Engineer: How does a small protein grip a surface that mixes exposed backbone, greasy side chains and charged arginines? That is the problem at this site on an MDR/zinc-dependent alcohol dehydrogenase-like family protein from Xanthomonas euvesicatoria.

The target sequence is: MFAVYAKEANVDDPLASVVVGERPEPILQEGWVRVKVTHASLNRHDIFTLRGMTSQEQPIPFPMILGNDAAGVLEDGTPVVLYPVLGSDDWKGDETLDPHWHVISELVPGTMADYVAVPKRNAVPIPHGLSPLHASLLGTRGSRPIARSLPNHG

The starting minibinder is: MKILHDLRRLSPDDIRELVAFVRILQEADPKNERQQIIVFVAEPNEDLKKIPNIEVIKLPRTLP

Analyst: The structures are computed models, so every binding effect is a prediction, not a measurement. Each design is built on the best design so far and compared with it. Changed residues belong to the binder, and the partners they touch belong to the target.

Engineer: Binder E17 touches target I47 and forms a salt bridge with R51, L25 touches V4, and F40 touches L137. Following E17D, L25F and F40I, how does binding compare?

Analyst: It is predicted to be far worse. F25 adds target V20, L42 and M112, but the shorter D17 loses the bridge. Extra hydrophobic contact evidently guarantees nothing, though no single change can be blamed.

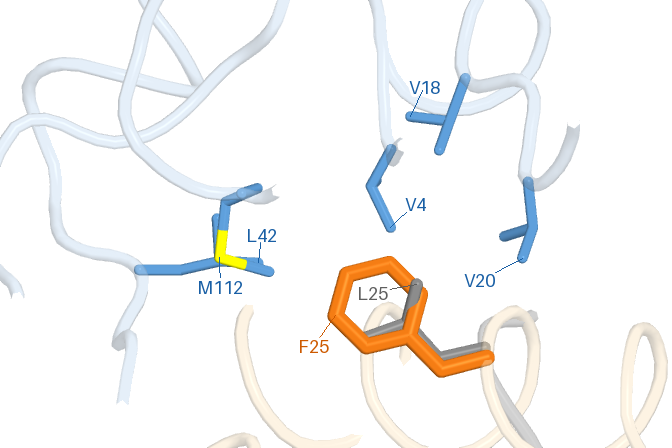
L25F near target V4, V20, L42 and M112, with the old side chain gray, the new one orange and the target's residues blue. In every panel, a dashed line is a polar contact in that particular model; the description keeps to bonds found in a majority of the models.

Engineer: On the binder's first strand, M1 meets target F2, V37, M112 and A113, while L4 meets H39 and L133. Helical D14 pairs with R44. With M1F, L4W and D14Q, binding stays about equal: true or false?

Analyst: False; the model has it binding worse. Both aromatics touch more of the target, but neutral Q14 loses the salt bridge. That loss or the added bulk may be responsible.

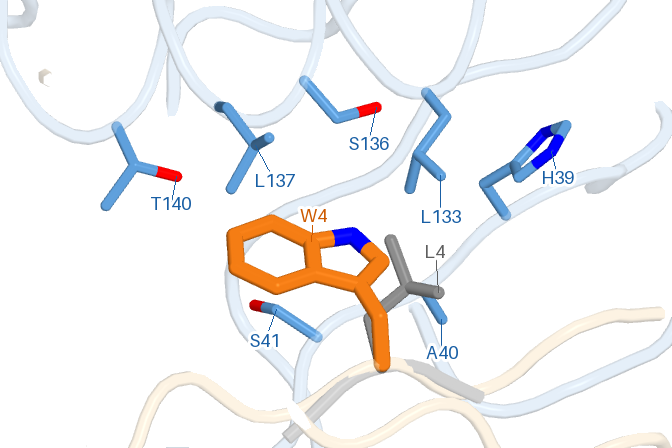
L4W near target S41, L133, S136 and L137.

Engineer: Binder D6 has no steady partner, D14 bridges to target R44, and R34 touches F2 and bridges to E22. Is binding lower or higher after D6N, D14T and R34F?

Analyst: Much lower, by prediction. N6 reaches target L137 and F34 spreads over F2, A3, V4 and V20, but both original bridges go. Binder E17 picks up R44, apparently without compensating.

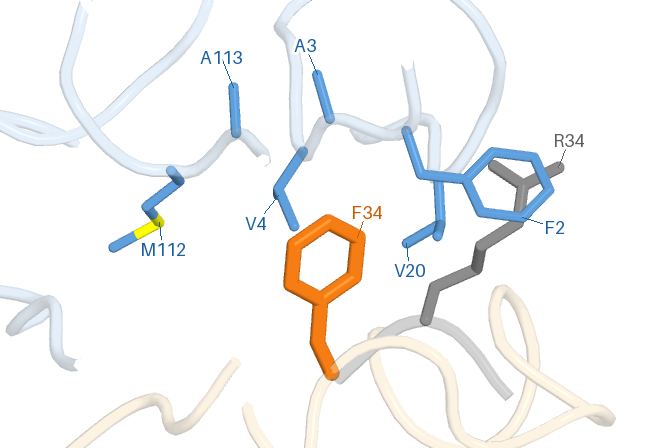
R34F near target F2, V4 and V20, with the old binder laid onto the new pose.

Engineer: Binder L4 makes backbone hydrogen bonds with target A40 and L42, H5 touches L42, and E17 pairs with R51. Are L4P, H5A and E17L likely to make the binder stickier?

Analyst: No, likely far less sticky, and the model cannot place it reliably. Proline lacks the backbone NH used in strand pairing, making L4P the chief suspect.

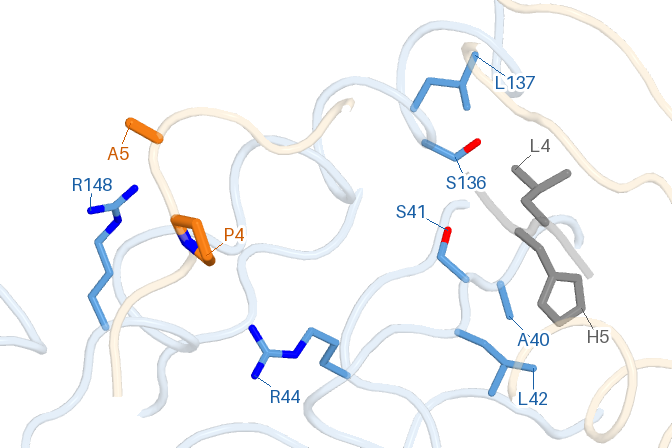
L4P and H5A near target A40, S41 and L42, with the variant laid onto the earlier design's pose.

Engineer: Binder F21 sits among target L15, V18, L42, I47, L50 and L66. I24 touches L15 and V18, and F40 touches L137. What is the impact of F21I, I24F and F40Y?

Analyst: Predicted binding strength decreases. F24 adds target V20, but I21 keeps only L15, and binder L4 loses its backbone bond to L42. The reshaped helix face may disturb the strand.

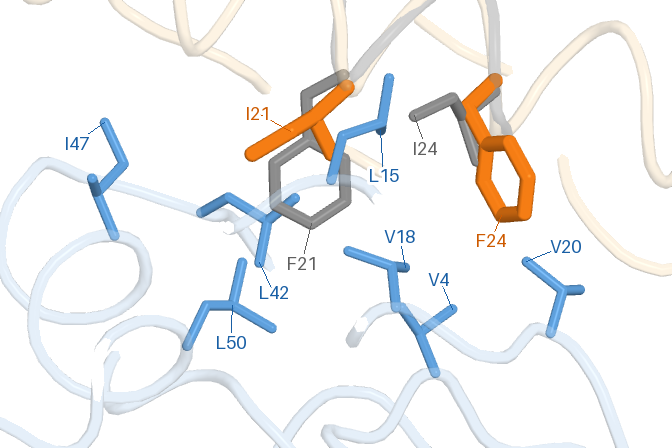
F21I and I24F near target L15, V18, V20 and L42.

Engineer: Binder L18 touches target I47, A28 touches V20, and R34 contacts F2 and E22. Following L18H, A28G and R34H, how does it compare?

Analyst: It is predicted to bind better and becomes the best design so far. H18 moves to target L42, G28 only grazes V20, and H34 keeps F2 without the E22 bridge. That bridge seems dispensable, but the contacts don't explain the gain.

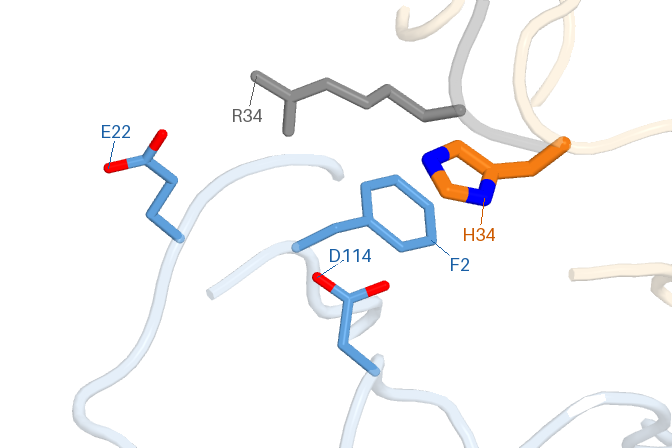
R34H near target F2, E22 and D114.

Engineer: Binder I24 lies against target L15 and V18, and terminal P64 against L138. I24F with P64K leaves binding about equal: true or false?

Analyst: False; predicted binding is worse. F24 again reaches target V20, while binder F21 loses V18 and K64 finds no steady partner. Both designs containing F24 fall behind, suggesting crowding, though neither isolates it.

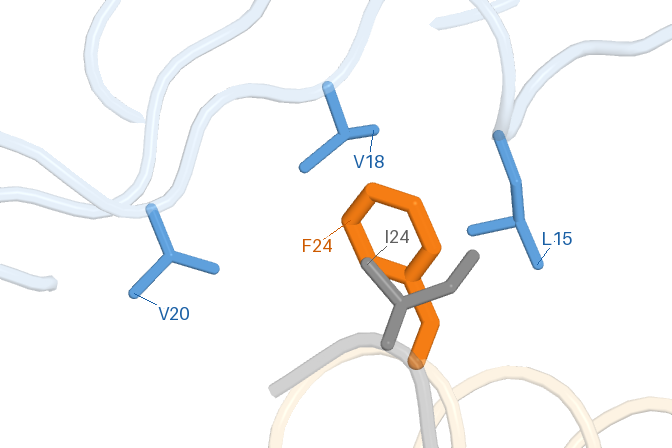
I24F near target L15, V18 and V20.

Engineer: Binder E17 still bridges to target R51, and Q35 on the second strand has no steady contact. Is binding lower or higher after E17L and Q35M?

Analyst: Higher in the model, so both changes carry forward. L17 meets target L15 and I47, and M35 meets F2. Covering these greasy residues plausibly outweighs an exposed salt bridge.

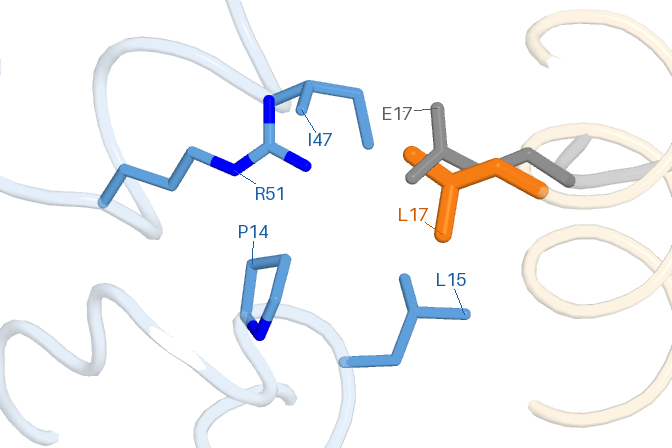
E17L near target L15, I47 and R51.

Engineer: Binder K2 touches target H39 and bonds through its backbone to T38 and A40. R8 and L59 have no steady partners. Are K2V, R8I and L59V likely to make it stickier?

Analyst: No, likely less sticky. V2 keeps the same contacts, and the other two remain unengaged. Binder M1 loses target V37, but the contacts explain little here.

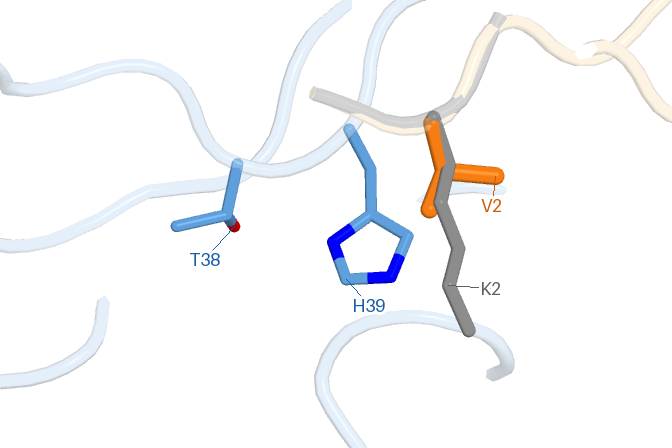
K2V near target T38 and H39.

Engineer: Binder R8 is unengaged, L10 rests on target R44, and A20 grazes L15. What is the impact of R8Q, L10I and A20L?

Analyst: Predicted strength is essentially unaffected, so they are not kept. L20 gains a firmer contact with target L15, while I10 loosens from R44 and binder H18 loses N43 and I47. Gains and losses may cancel.

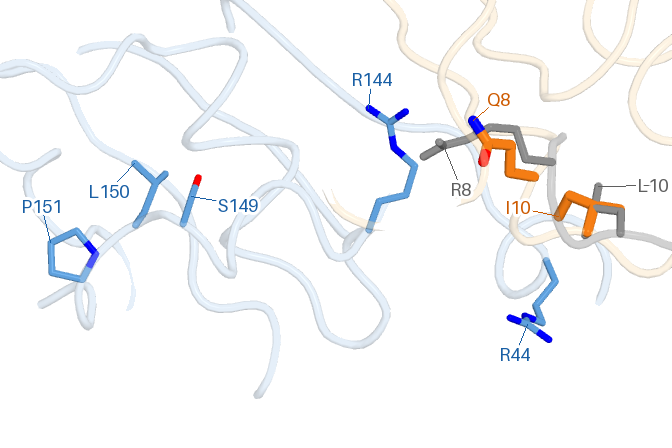
R8Q and L10I near target R44, R144 and S149.

Engineer: Binder L63 and P64 currently lack steady contacts. Following L63V and P64A, how does it compare?

Analyst: It is expected to bind comparably, and the best design so far stands. A64 merely brushes target R141, so this tail probably contributes little.

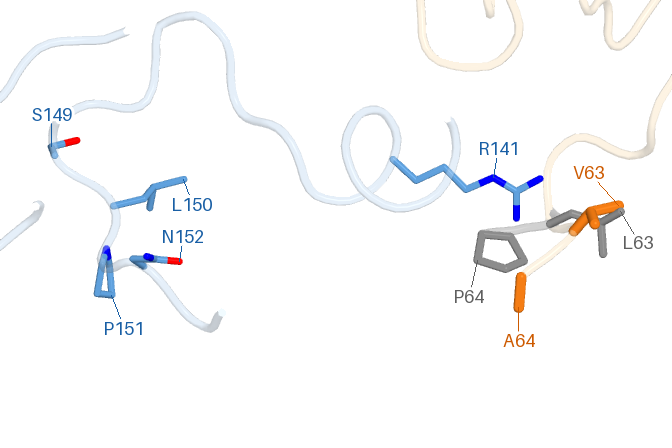
P64A and L63V near target R141, S149 and L150.

Engineer: Binder L4 pairs with the target strand and touches L133 and L137, R8 is free, and H34 touches F2. L4P, R8D and H34R leave binding about equal: true or false?

Analyst: False; it is predicted to be far worse. The pose shifts, P4 has no steady contact, and binder M1 loses several partners. R34 bridges to target E22 and D114, but that apparently cannot replace the strand pairing.

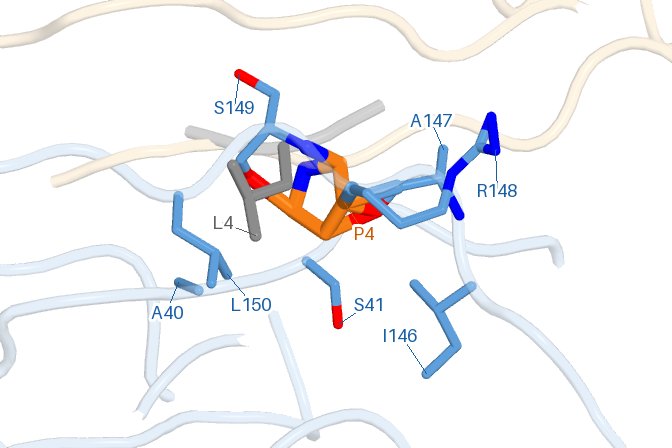
L4P near target A40, S41 and R148.

Engineer: Binder L10 touches target R44, F21 occupies the hydrophobic patch around L42, and D29 grazes V20. Is binding lower or higher after L10K, F21V and D29R?

Analyst: Far lower in the prediction. K10 leaves target R44, perhaps repelled by its charge, and V21 only skims the patch. R29 gains nothing, and the changes cannot be separated.

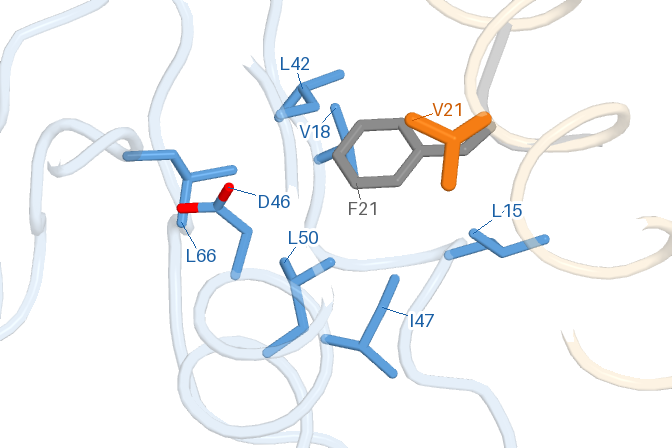
F21V near target L15, L42 and I47.

Engineer: Binder L4 touches target L133 and L137, and L17 touches L15 and I47. Are L4F and L17F likely to make it stickier?

Analyst: No, likely much less sticky. F4 keeps its backbone bonds but trades target L137 for H39, and F17 adds P14. Binder H5, L10 and F21 each lose an interaction, suggesting the rings push their neighbors out of place.

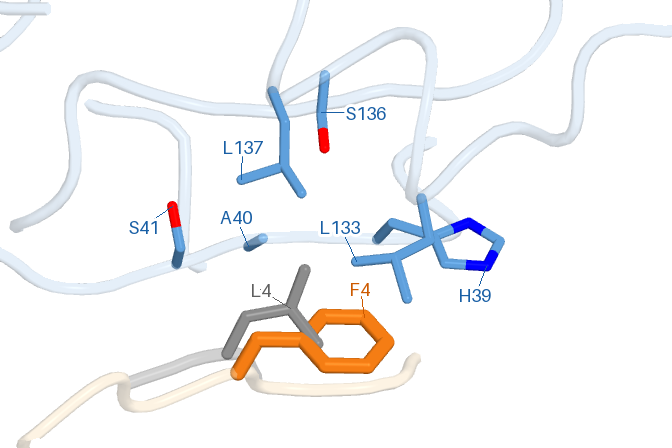
L4F near target H39, L133 and L137.

Engineer: Binder K2 contacts target T38, H39 and A40, F21 covers the L42 patch, and F40 has no steady partner here. What is the impact of K2R, F21N and F40L?

Analyst: Modelled strength decreases. R2 keeps its contacts, but N21 retains only target L15, and binder L4 and H5 lose hydrogen bonds to L42. A polar amide probably suits this greasy patch poorly.

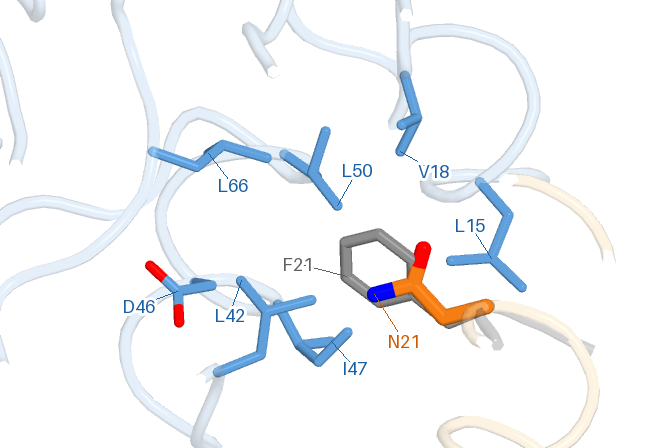
F21N near target L15, V18, L42 and I47.

Engineer: Binder H5 touches target L42 and bonds to its backbone, while F21 touches L15, V18, L42, I47 and L50. Following H5A and F21A, how does it compare?

Analyst: It is predicted to bind better, making it the best design so far. Both alanines touch target L42. Binder L17 loses L15 and I47, but H18 gains L42 and a hydrogen bond to R44's backbone. Alanine favors helices and may allow closer seating than isoleucine, valine or asparagine at 21, though H5A could also contribute.

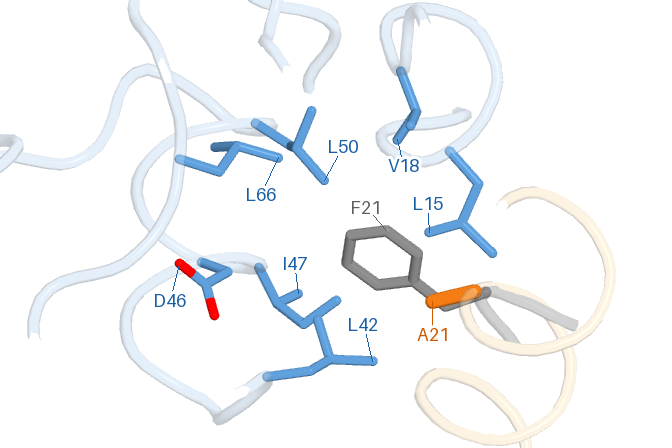
F21A near target L15, V18, L42 and I47.

Engineer: Binder I3 grazes target A40, L42 and M112, and M35 touches F2 and V4. I3A with M35F leaves binding about equal: true or false?

Analyst: False; predicted binding is far worse, with a different pose. F35 takes over much of the target surface that binder M1 had covered. The ring may compete for that spot, or I3 may be needed to support the strand.

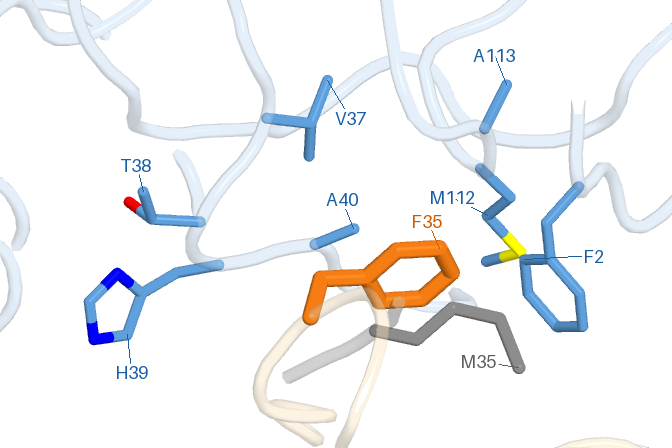
M35F near target F2, V37, M112 and A113, with the old binder laid onto the new pose.

Engineer: Binder K2 contacts target T38, H39 and A40, and H34 touches F2. Is binding lower or higher after K2S and H34L?

Analyst: Neither; the prediction is essentially the same, and they are not kept. Both replacements preserve those contacts, so neither lysine nor histidine seems essential.

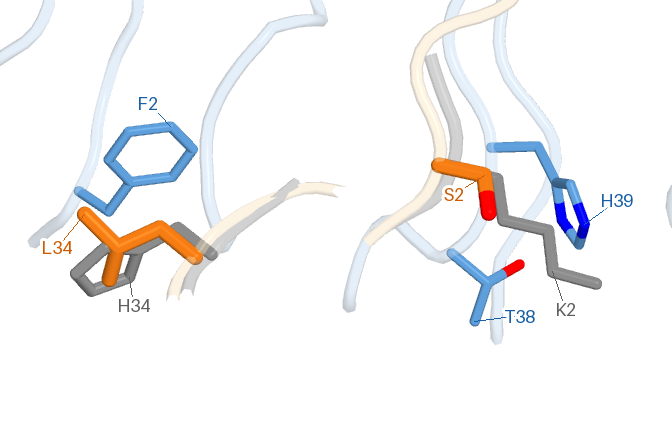
K2S and H34L near target F2, T38 and H39.

Engineer: Which design comes out best overall?

Analyst: The one carrying H5A, E17L, L18H, F21A, A28G, R34H and Q35M. It is predicted to bind far better than the start, with a confidently modelled interface.

Its sequence is: MKILADLRRLSPDDIRLHVAAVRILQEGDPKNEHMQIIVFVAEPNEDLKKIPNIEVIKLPRTLP

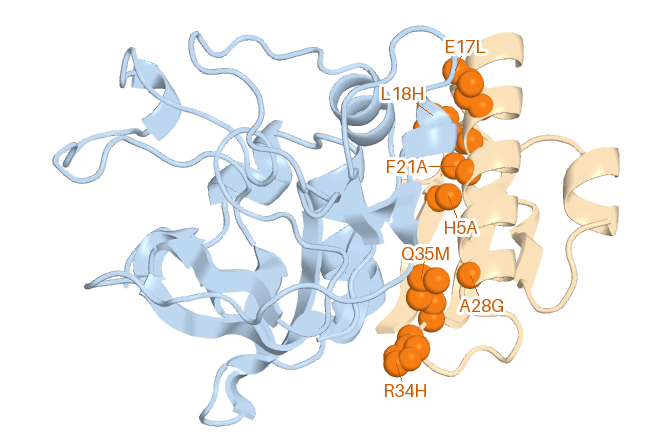
The final complex, with the target pale blue, the binder pale orange and the side chains that differ from the start as orange spheres.

Engineer: What does this target want from a binder?

Analyst: The predictions favor an intact strand, with binder positions 2 and 4 bonding to the backbone of target T38, A40 and L42. They favor leucine at 4 against L133 and L137, and flexible methionines at 1 and 35 around target F2. Alanines at 5 and 21 sit against L42, with H18 nearby bonding to R44's backbone. L10 and acidic D14 also engage R44, while I24 and L25 cover target L15, V18 and V4.

Since the changes come in groups, the warnings are inferences. The predictions disfavor proline in the pairing strand, loss of the acid at 14, and aromatic replacements at 1, 4, 17, 24, 25 or 35. They favor side chains that fit together over those that simply touch more of the target.